Client: The target is a putative pterin-4-alpha-carbinolamine dehydratase: MLKIWSKKQVERKKLTSEEIEHGLGEVTGWESQDDHLKKKFTFSDFAESLAFINKIGDISEASDHHPDITFGWGYAEIAITTHDKGGITAKDFELAGKIDSITAD

The starting antibody Fv is: VH: QVQLVQSGAEVKKPGSSVKVSCKASGYNLLFLKINWVRQAPGQGLEYLGIILFYWSFANYNEKFKGRVTITADKSTSTAYMELSSLRSEDTAVYYCARFDHSTKSKREDDDVWGQGTMVTVSS VL: DVVMTQSPLSLPVTLGQPASISCRSSQSFLDSYGSNLLYWFQQRPGQSPRRLIYQVSNRASGVPDRFSGSGSGTDFTLKISRVEAEDVGVYYCMQAAHFPITFGQGTKLEIK

A model of the two together, with the target as the first chain:
Amino acid sequence: MLKIWSKKQVERKKLTSEEIEHGLGEVTGWESQDDHLKKKFTFSDFAESLAFINKIGDISEASDHHPDITFGWGYAEIAITTHDKGGITAKDFELAGKIDSITAD
Amino acid sequence: QVQLVQSGAEVKKPGSSVKVSCKASGYNLLFLKINWVRQAPGQGLEYLGIILFYWSFANYNEKFKGRVTITADKSTSTAYMELSSLRSEDTAVYYCARFDHSTKSKREDDDVWGQGTMVTVSS
Amino acid sequence: DVVMTQSPLSLPVTLGQPASISCRSSQSFLDSYGSNLLYWFQQRPGQSPRRLIYQVSNRASGVPDRFSGSGSGTDFTLKISRVEAEDVGVYYCMQAAHFPITFGQGTKLEIK
């Protein structure tokens, strides 16, 4: 819309509900709840869950954007938000999309 | 209104490379994901990989890692898939596609597929 | 990779009769939130694929109500209540729960 927005401002802008609904159409199986993008992944055992969350760790460090992770035997629950903006931004959708592309072992 | 339009058919020799383009229109590039899928003649669908368009982040089916490269050019709204070291079994129609995964949106968008690009690899 | 197995691979059907296609996955997609990222695509002769069913049972826009999907866990089914001539083509199931996305082998539906 406005050309005067910097790249970083566009990427880290708190999204409206309409913008979030649009972004949810571009990622796989994510929900918006309590100002977080949330998704649960399932696996056959604990070793697969652990391997998966370690790959998320690598992507998160490389992106300098970090989710909250809860995992256990056969599952990982991921929640993504931009804390200093108090809501969901395009950076959260970037991370969600990267997580969706992780190959499980 | 939303469209993915691909480059035309190509005939290639074994050992060469092919680069297929996919121009996206009617999308908010900030969120757009482009998938690449191929279909050999008389065969099923095979997934190659994905790009997060705005972020230029690509990842690949491990089967093709090392031979496939997926890129995006934001200035032309065009994604590219390049497959190197071509073999006769790479003969296929190559598709770019956007899969809409939303199930609870008030607006339901359909998936969008490019028209396909036939790549023929023959000596 | 998640292996998707379709049955049958060839499905000749008399016009007006029902058809049923099975898809079985090597892994369950079911989570505590009930998410099943299982899709059905139709590819008519000479055309790009198009989505028929998303997330197991939801018809995509413009898909006739004679198409329905069902299933959970590892077993999924696409049904056509009365086959019409325009239904000729190849049908694929697809999972998007685990990267990479994988497809079933396809079921070729033909009119007898």

Consultant: Every structure and binding outcome here comes from prediction, not measurement.

Client: Numbering each chain sequentially, with H: and L: for the antibody's heavy and light chains and no prefix for the target, what about tyrosine in place of H:Phe57 and arginine in place of L:Asp31?

Consultant: The pair is predicted to boost binding and becomes the running best. H:Tyr57 keeps the ring contact with Lys98, while L:Arg31 rests against Thr42, which aspartate only grazed. The gain comes despite H:His101 losing its hydrogen bond to Thr28, and neither edit can be credited alone.

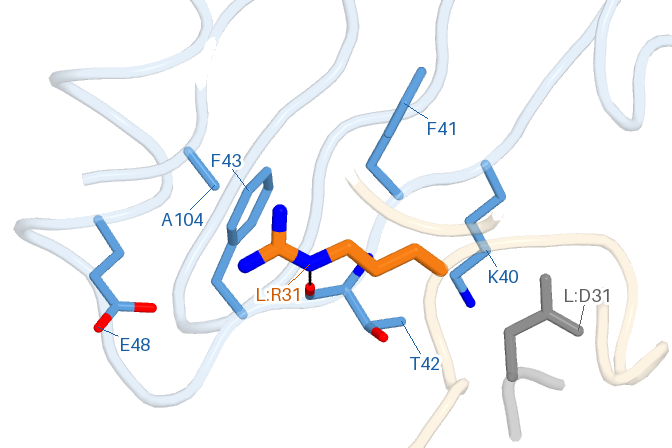
Arginine in place of L:Asp31 near Lys40, Phe41 and Thr42, with the old binder overlaid on the new pose, the old side chain gray, the new orange and the target's residues blue. Dashes in these pictures mark polar contacts in a single prediction; the text goes by what most predictions agree on, which may be fewer bonds.

Client: Building on that, phenylalanine in place of H:Leu32?

Consultant: Computed binding drops sharply, so leucine stays. It only brushes Glu26, but the ring finds no steady partner, the pose shifts, and H:Lys33 loses its hydrogen bond to the Glu26 backbone. The extra bulk may distort the loop.

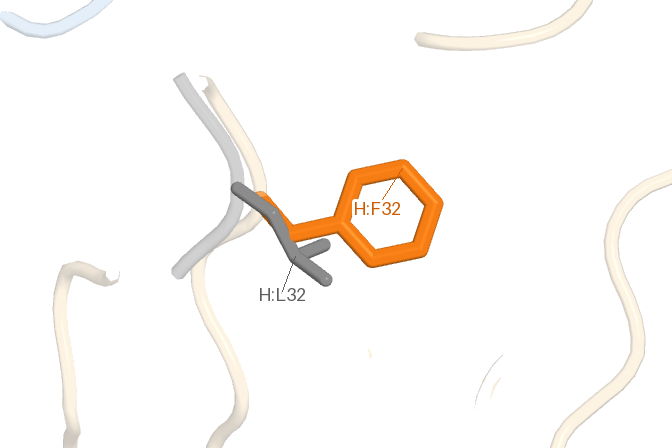
Phenylalanine in place of H:Leu32, with the old binder overlaid on the new pose.

Client: Aspartate in place of H:Trp55, with tryptophan in place of L:Phe99?

Consultant: A large predicted loss. In the running best, H:Trp55 lies against Glu11, Ala90, Lys91 and Glu94, and L:Phe99 against Ser101 and Ile102. The mutant has no reliable pose. The glutamates might repel aspartate, but either edit could be responsible.

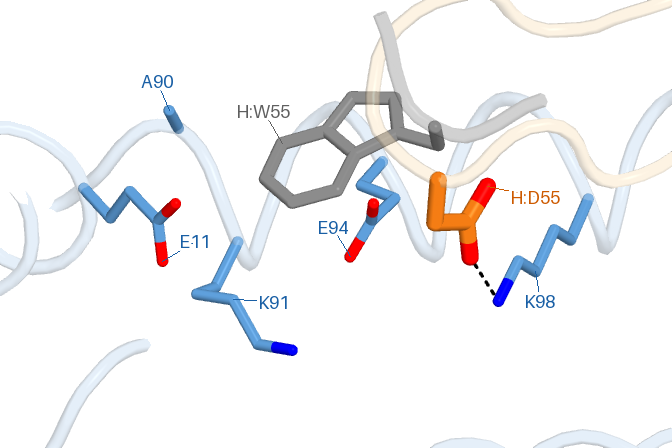
Aspartate in place of H:Trp55, with Glu11, Ala90, Lys91 and Glu94.

Client: Serine in place of H:Tyr57, and tyrosine in place of H:Phe99?

Consultant: Computed binding goes down. Serine hardly reaches Lys98, where the ring rested, and H:Asn59 loses its hydrogen bond to the Ser101 backbone. Either ring at H:99 merely skims Gly25, so I suspect the serine, though it isn't tested alone.

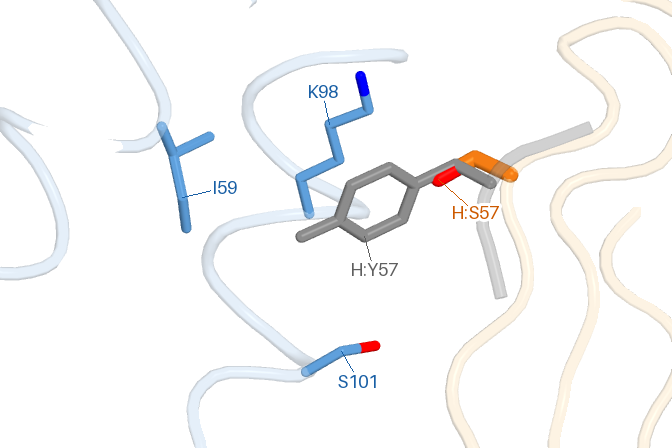
Serine in place of H:Tyr57, with Ile59, Lys98 and Ser101.

Client: What about serine in place of H:Phe99 and methionine in place of L:Arg31?

Consultant: Predicted binding is essentially unchanged, and the running best stands. Serine skims Gly25 as the ring did, and methionine meets Phe41 where arginine met Thr42. New hydrogen bonding between L:Ser32 and the Lys40 backbone brings no net benefit.

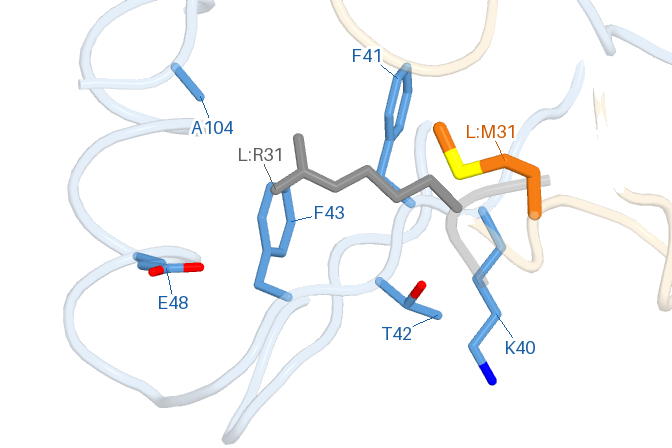
Methionine in place of L:Arg31, with Lys40, Phe41 and Thr42.

Client: Asparagine in place of H:Asp100?

Consultant: Computed binding goes up, making this mutant the running best. Both residues only graze Gly25, so the contacts don't explain it. Removing a negative charge may help near acidic target residues such as Glu26.

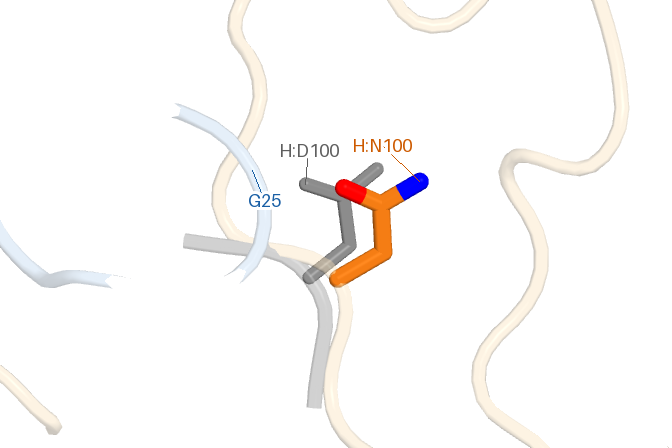
Asparagine in place of H:Asp100, beside Gly25.

Client: Methionine in place of H:Trp55, with histidine in place of L:Phe99?

Consultant: They are predicted to diminish binding greatly. No dependable pose emerges to replace the tryptophan's packing around Ala90 or the phenylalanine's against Ser101. Both replacements offer less nonpolar surface, but their effects can't be separated.

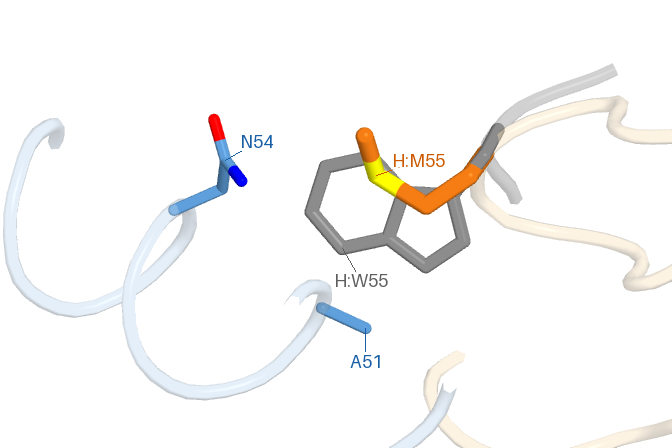
Methionine in place of H:Trp55, with Ala51 and Asn54 and the old binder overlaid on the new pose.

Client: And arginine in place of H:Trp55, alone?

Consultant: A large predicted loss, with the pose uncertain. Arginine might seem suited to Glu11 and Glu94, but opposite charge apparently can't substitute for a broad ring that also covers Ala90 and Lys91.

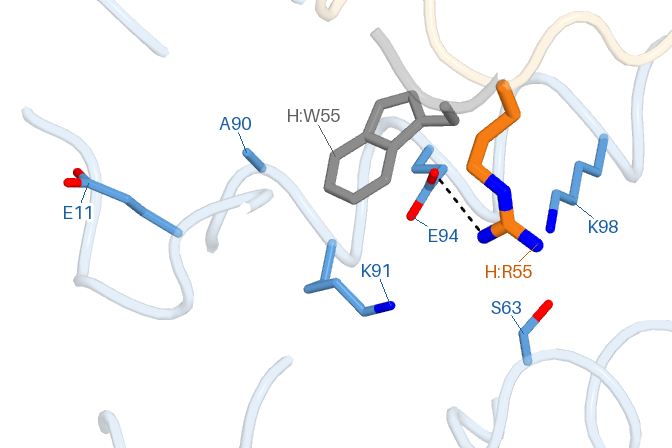
Arginine in place of H:Trp55, with Glu11, Ala90, Lys91 and Glu94.

Client: Phenylalanine in place of H:Asn28, plus isoleucine in place of H:Thr103?

Consultant: Computed binding falls. Phenylalanine settles against His22, which asparagine scarcely reached, while neither residue at H:103 holds a target contact. The contacts leave the loss unexplained.

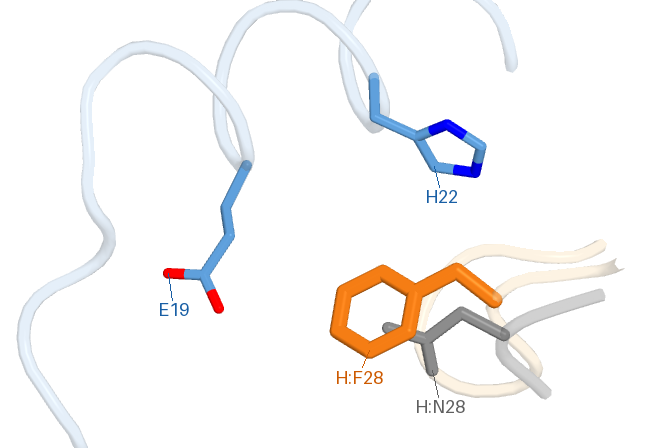
Phenylalanine in place of H:Asn28, with Glu19 and His22.

Client: How does tyrosine in place of H:Trp55 fare?

Consultant: It is predicted to diminish binding, though less than arginine. The smaller ring keeps Glu11 and Glu94 but gives up Ala90 and Lys91, and neighboring H:Tyr54 loses its hydrogen bond to Glu11. Ring size seems to matter as well as aromatic character.

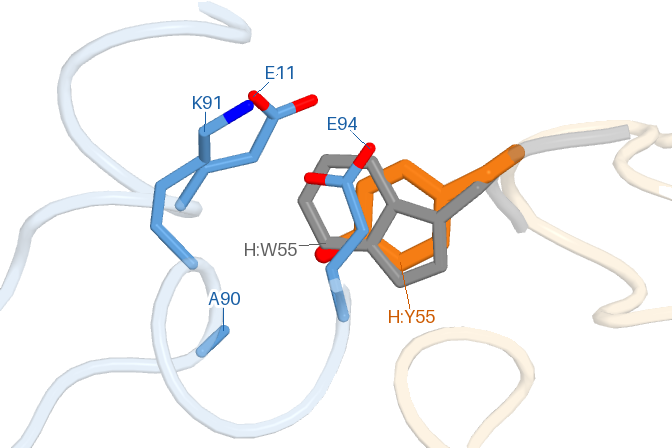
Tyrosine in place of H:Trp55, with Glu11, Ala90, Lys91 and Glu94.

Client: Asparagine in place of H:Leu52, with tryptophan in place of L:Phe99?

Consultant: Computed binding goes far down. Asparagine loses leucine's contact with Gly97, and tryptophan trades packing against Ser101 for a glancing touch on Thr103. H:Asn59 also loses its packing and backbone hydrogen bond at Ser101. Either edit could be loosening this patch.

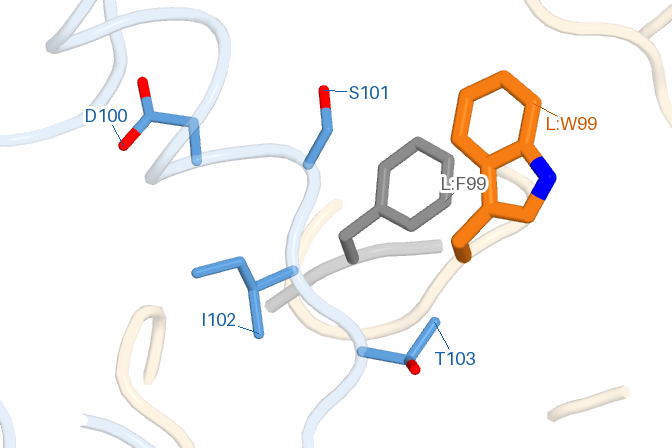
Tryptophan in place of L:Phe99, with Ser101, Ile102 and Thr103.

Client: Phenylalanine in place of H:Tyr54?

Consultant: That brings a predicted loss. The ring still lies against Glu11 and now reaches Lys7, but without the hydroxyl it cannot hydrogen-bond to Glu11. That bond appears worth more than the added packing.

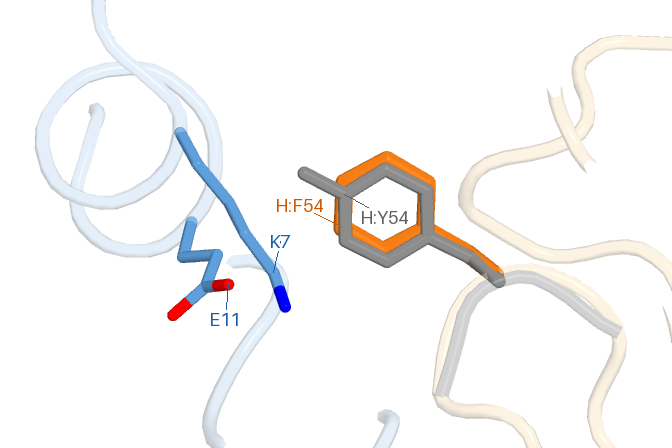
Phenylalanine in place of H:Tyr54, with Lys7 and Glu11.

Client: Aspartate in place of both H:Asn100 and L:Leu37?

Consultant: Computed binding declines. L:Asp37 touches Thr28 as leucine did, and H:Asp100, where asparagine only grazed Gly25, hydrogen-bonds to Thr28. However, H:His101 loses its backbone bond to Gly25, and H:Asn59 a bond to Ser101. This fits the earlier preference for neutral H:Asn100, although the light-chain edit may contribute.

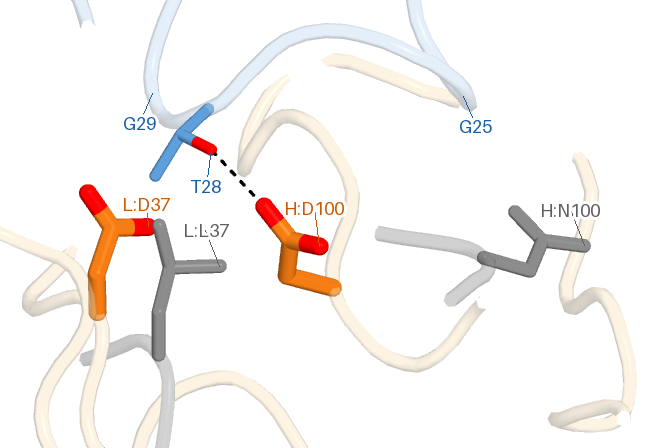
Aspartate in place of both L:Leu37 and H:Asn100, with Gly25, Thr28 and Gly29.

Client: Valine in place of L:Phe99?

Consultant: The predicted loss is large. Valine retains the contact with Ser101 and adds Thr103, so the contacts don't account for it. Phenylalanine's particular shape may support the surrounding loops.

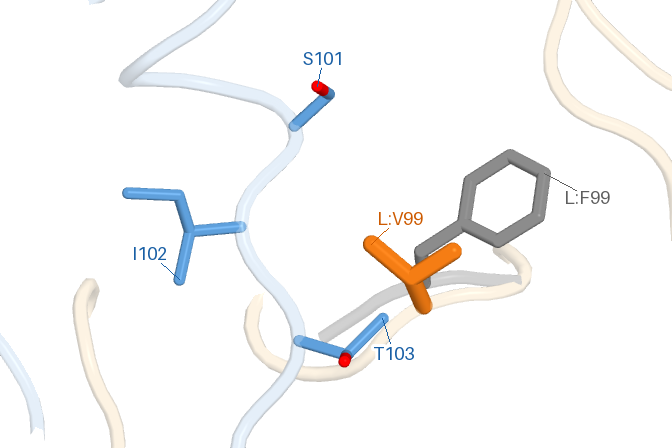
Valine in place of L:Phe99, with Ser101, Ile102 and Thr103 and the old binder overlaid on the new pose.

Client: Lysine in place of H:Trp55, and methionine in place of H:His101?

Consultant: Computed binding falls steeply, and no trustworthy pose remains. The edits remove both the tryptophan covering Ala90 and Lys91 and the histidine ring against Thr28. The result resembles arginine at H:55, but methionine's share is unknown.

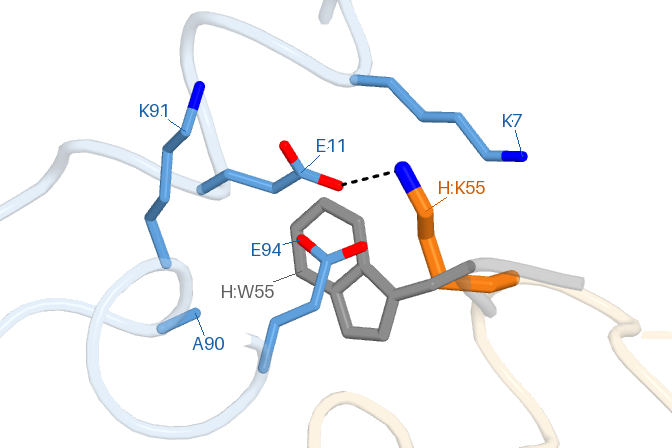
Lysine in place of H:Trp55, with Glu11, Ala90, Lys91 and Glu94.

Client: Arginine in place of H:Leu32?

Consultant: It is predicted to diminish binding severely, leaving the pose unresolved. Since leucine hardly meets Glu26 and phenylalanine also fares badly, its job is probably to support the loop, with little room for anything larger.

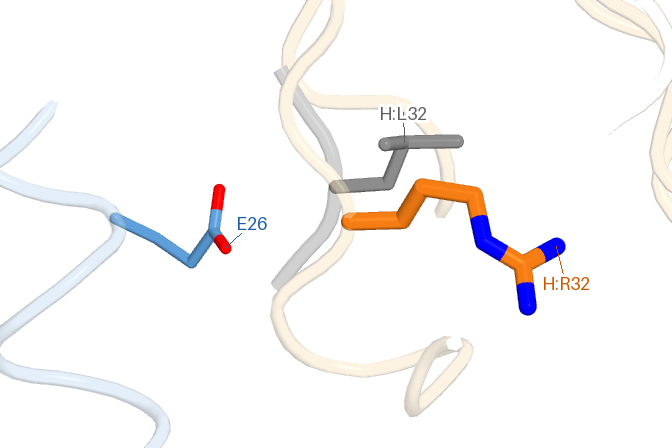
Arginine in place of H:Leu32, with Glu26.

Client: Asparagine in place of H:Leu52, by itself?

Consultant: A large predicted loss, even without the accompanying tryptophan. The Gly97 contact disappears, as do H:Asn59's bond to the Ser101 backbone and L:Phe99's packing there. Leucine plausibly fills the space over the helix that glycine leaves open, a poor role for a polar amide.

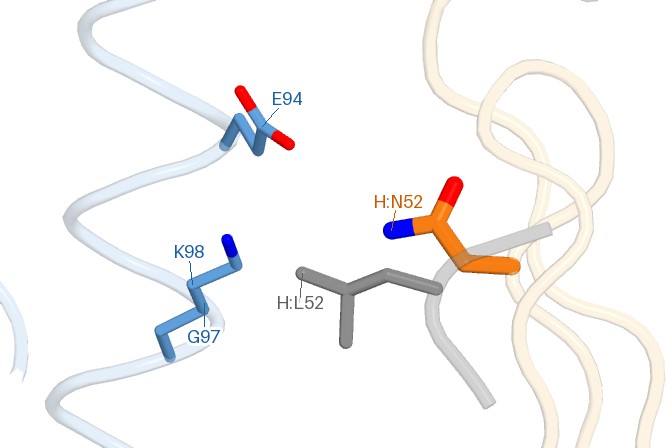
Asparagine in place of H:Leu52, with Glu94, Gly97 and Lys98.

Client: Which design is best overall?

Consultant: The one carrying H:Tyr57, H:Asn100 and L:Arg31, with a large predicted gain over the start and a confidently modelled interface: VH: QVQLVQSGAEVKKPGSSVKVSCKASGYNLLFLKINWVRQAPGQGLEYLGIILFYWSYANYNEKFKGRVTITADKSTSTAYMELSSLRSEDTAVYYCARFNHSTKSKREDDDVWGQGTMVTVSS VL: DVVMTQSPLSLPVTLGQPASISCRSSQSFLRSYGSNLLYWFQQRPGQSPRRLIYQVSNRASGVPDRFSGSGSGTDFTLKISRVEAEDVGVYYCMQAAHFPITFGQGTKLEIK

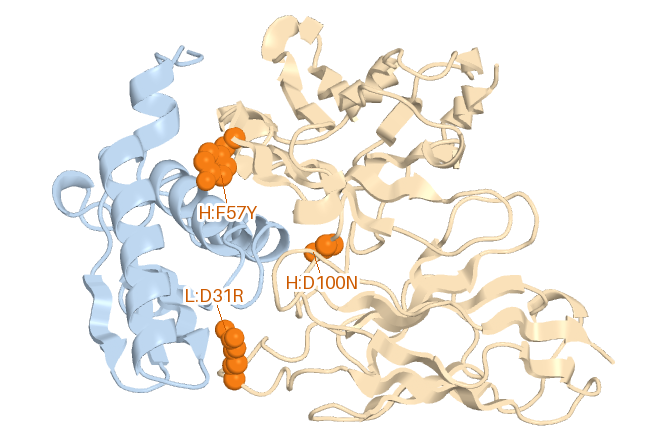
The whole final complex, with the target pale blue, the binder pale orange and side chains that differ from the start as orange spheres.

Client: So what does this target want from a binder?

Consultant: The predictions favor tryptophan at H:55 across Glu11, Ala90, Lys91 and Glu94, a tyrosine hydroxyl at H:54 for Glu11, nonpolar leucine at H:52 over Gly97, and phenylalanine at L:99 against Ser101. They also prefer neutral asparagine to aspartate at H:100. Tyrosine at H:57 against Lys98 and arginine at L:31 are favored as a pair, though L:31 seems to tolerate methionine. H:Phe31, H:Lys33 and H:Arg98 engage Glu26 in the model, but no edit tests them.

The predictions argue against smaller or charged residues at H:55, a polar amide at H:52, replacing L:Phe99, and enlarging H:Leu32, which seems to matter despite scarcely meeting the target.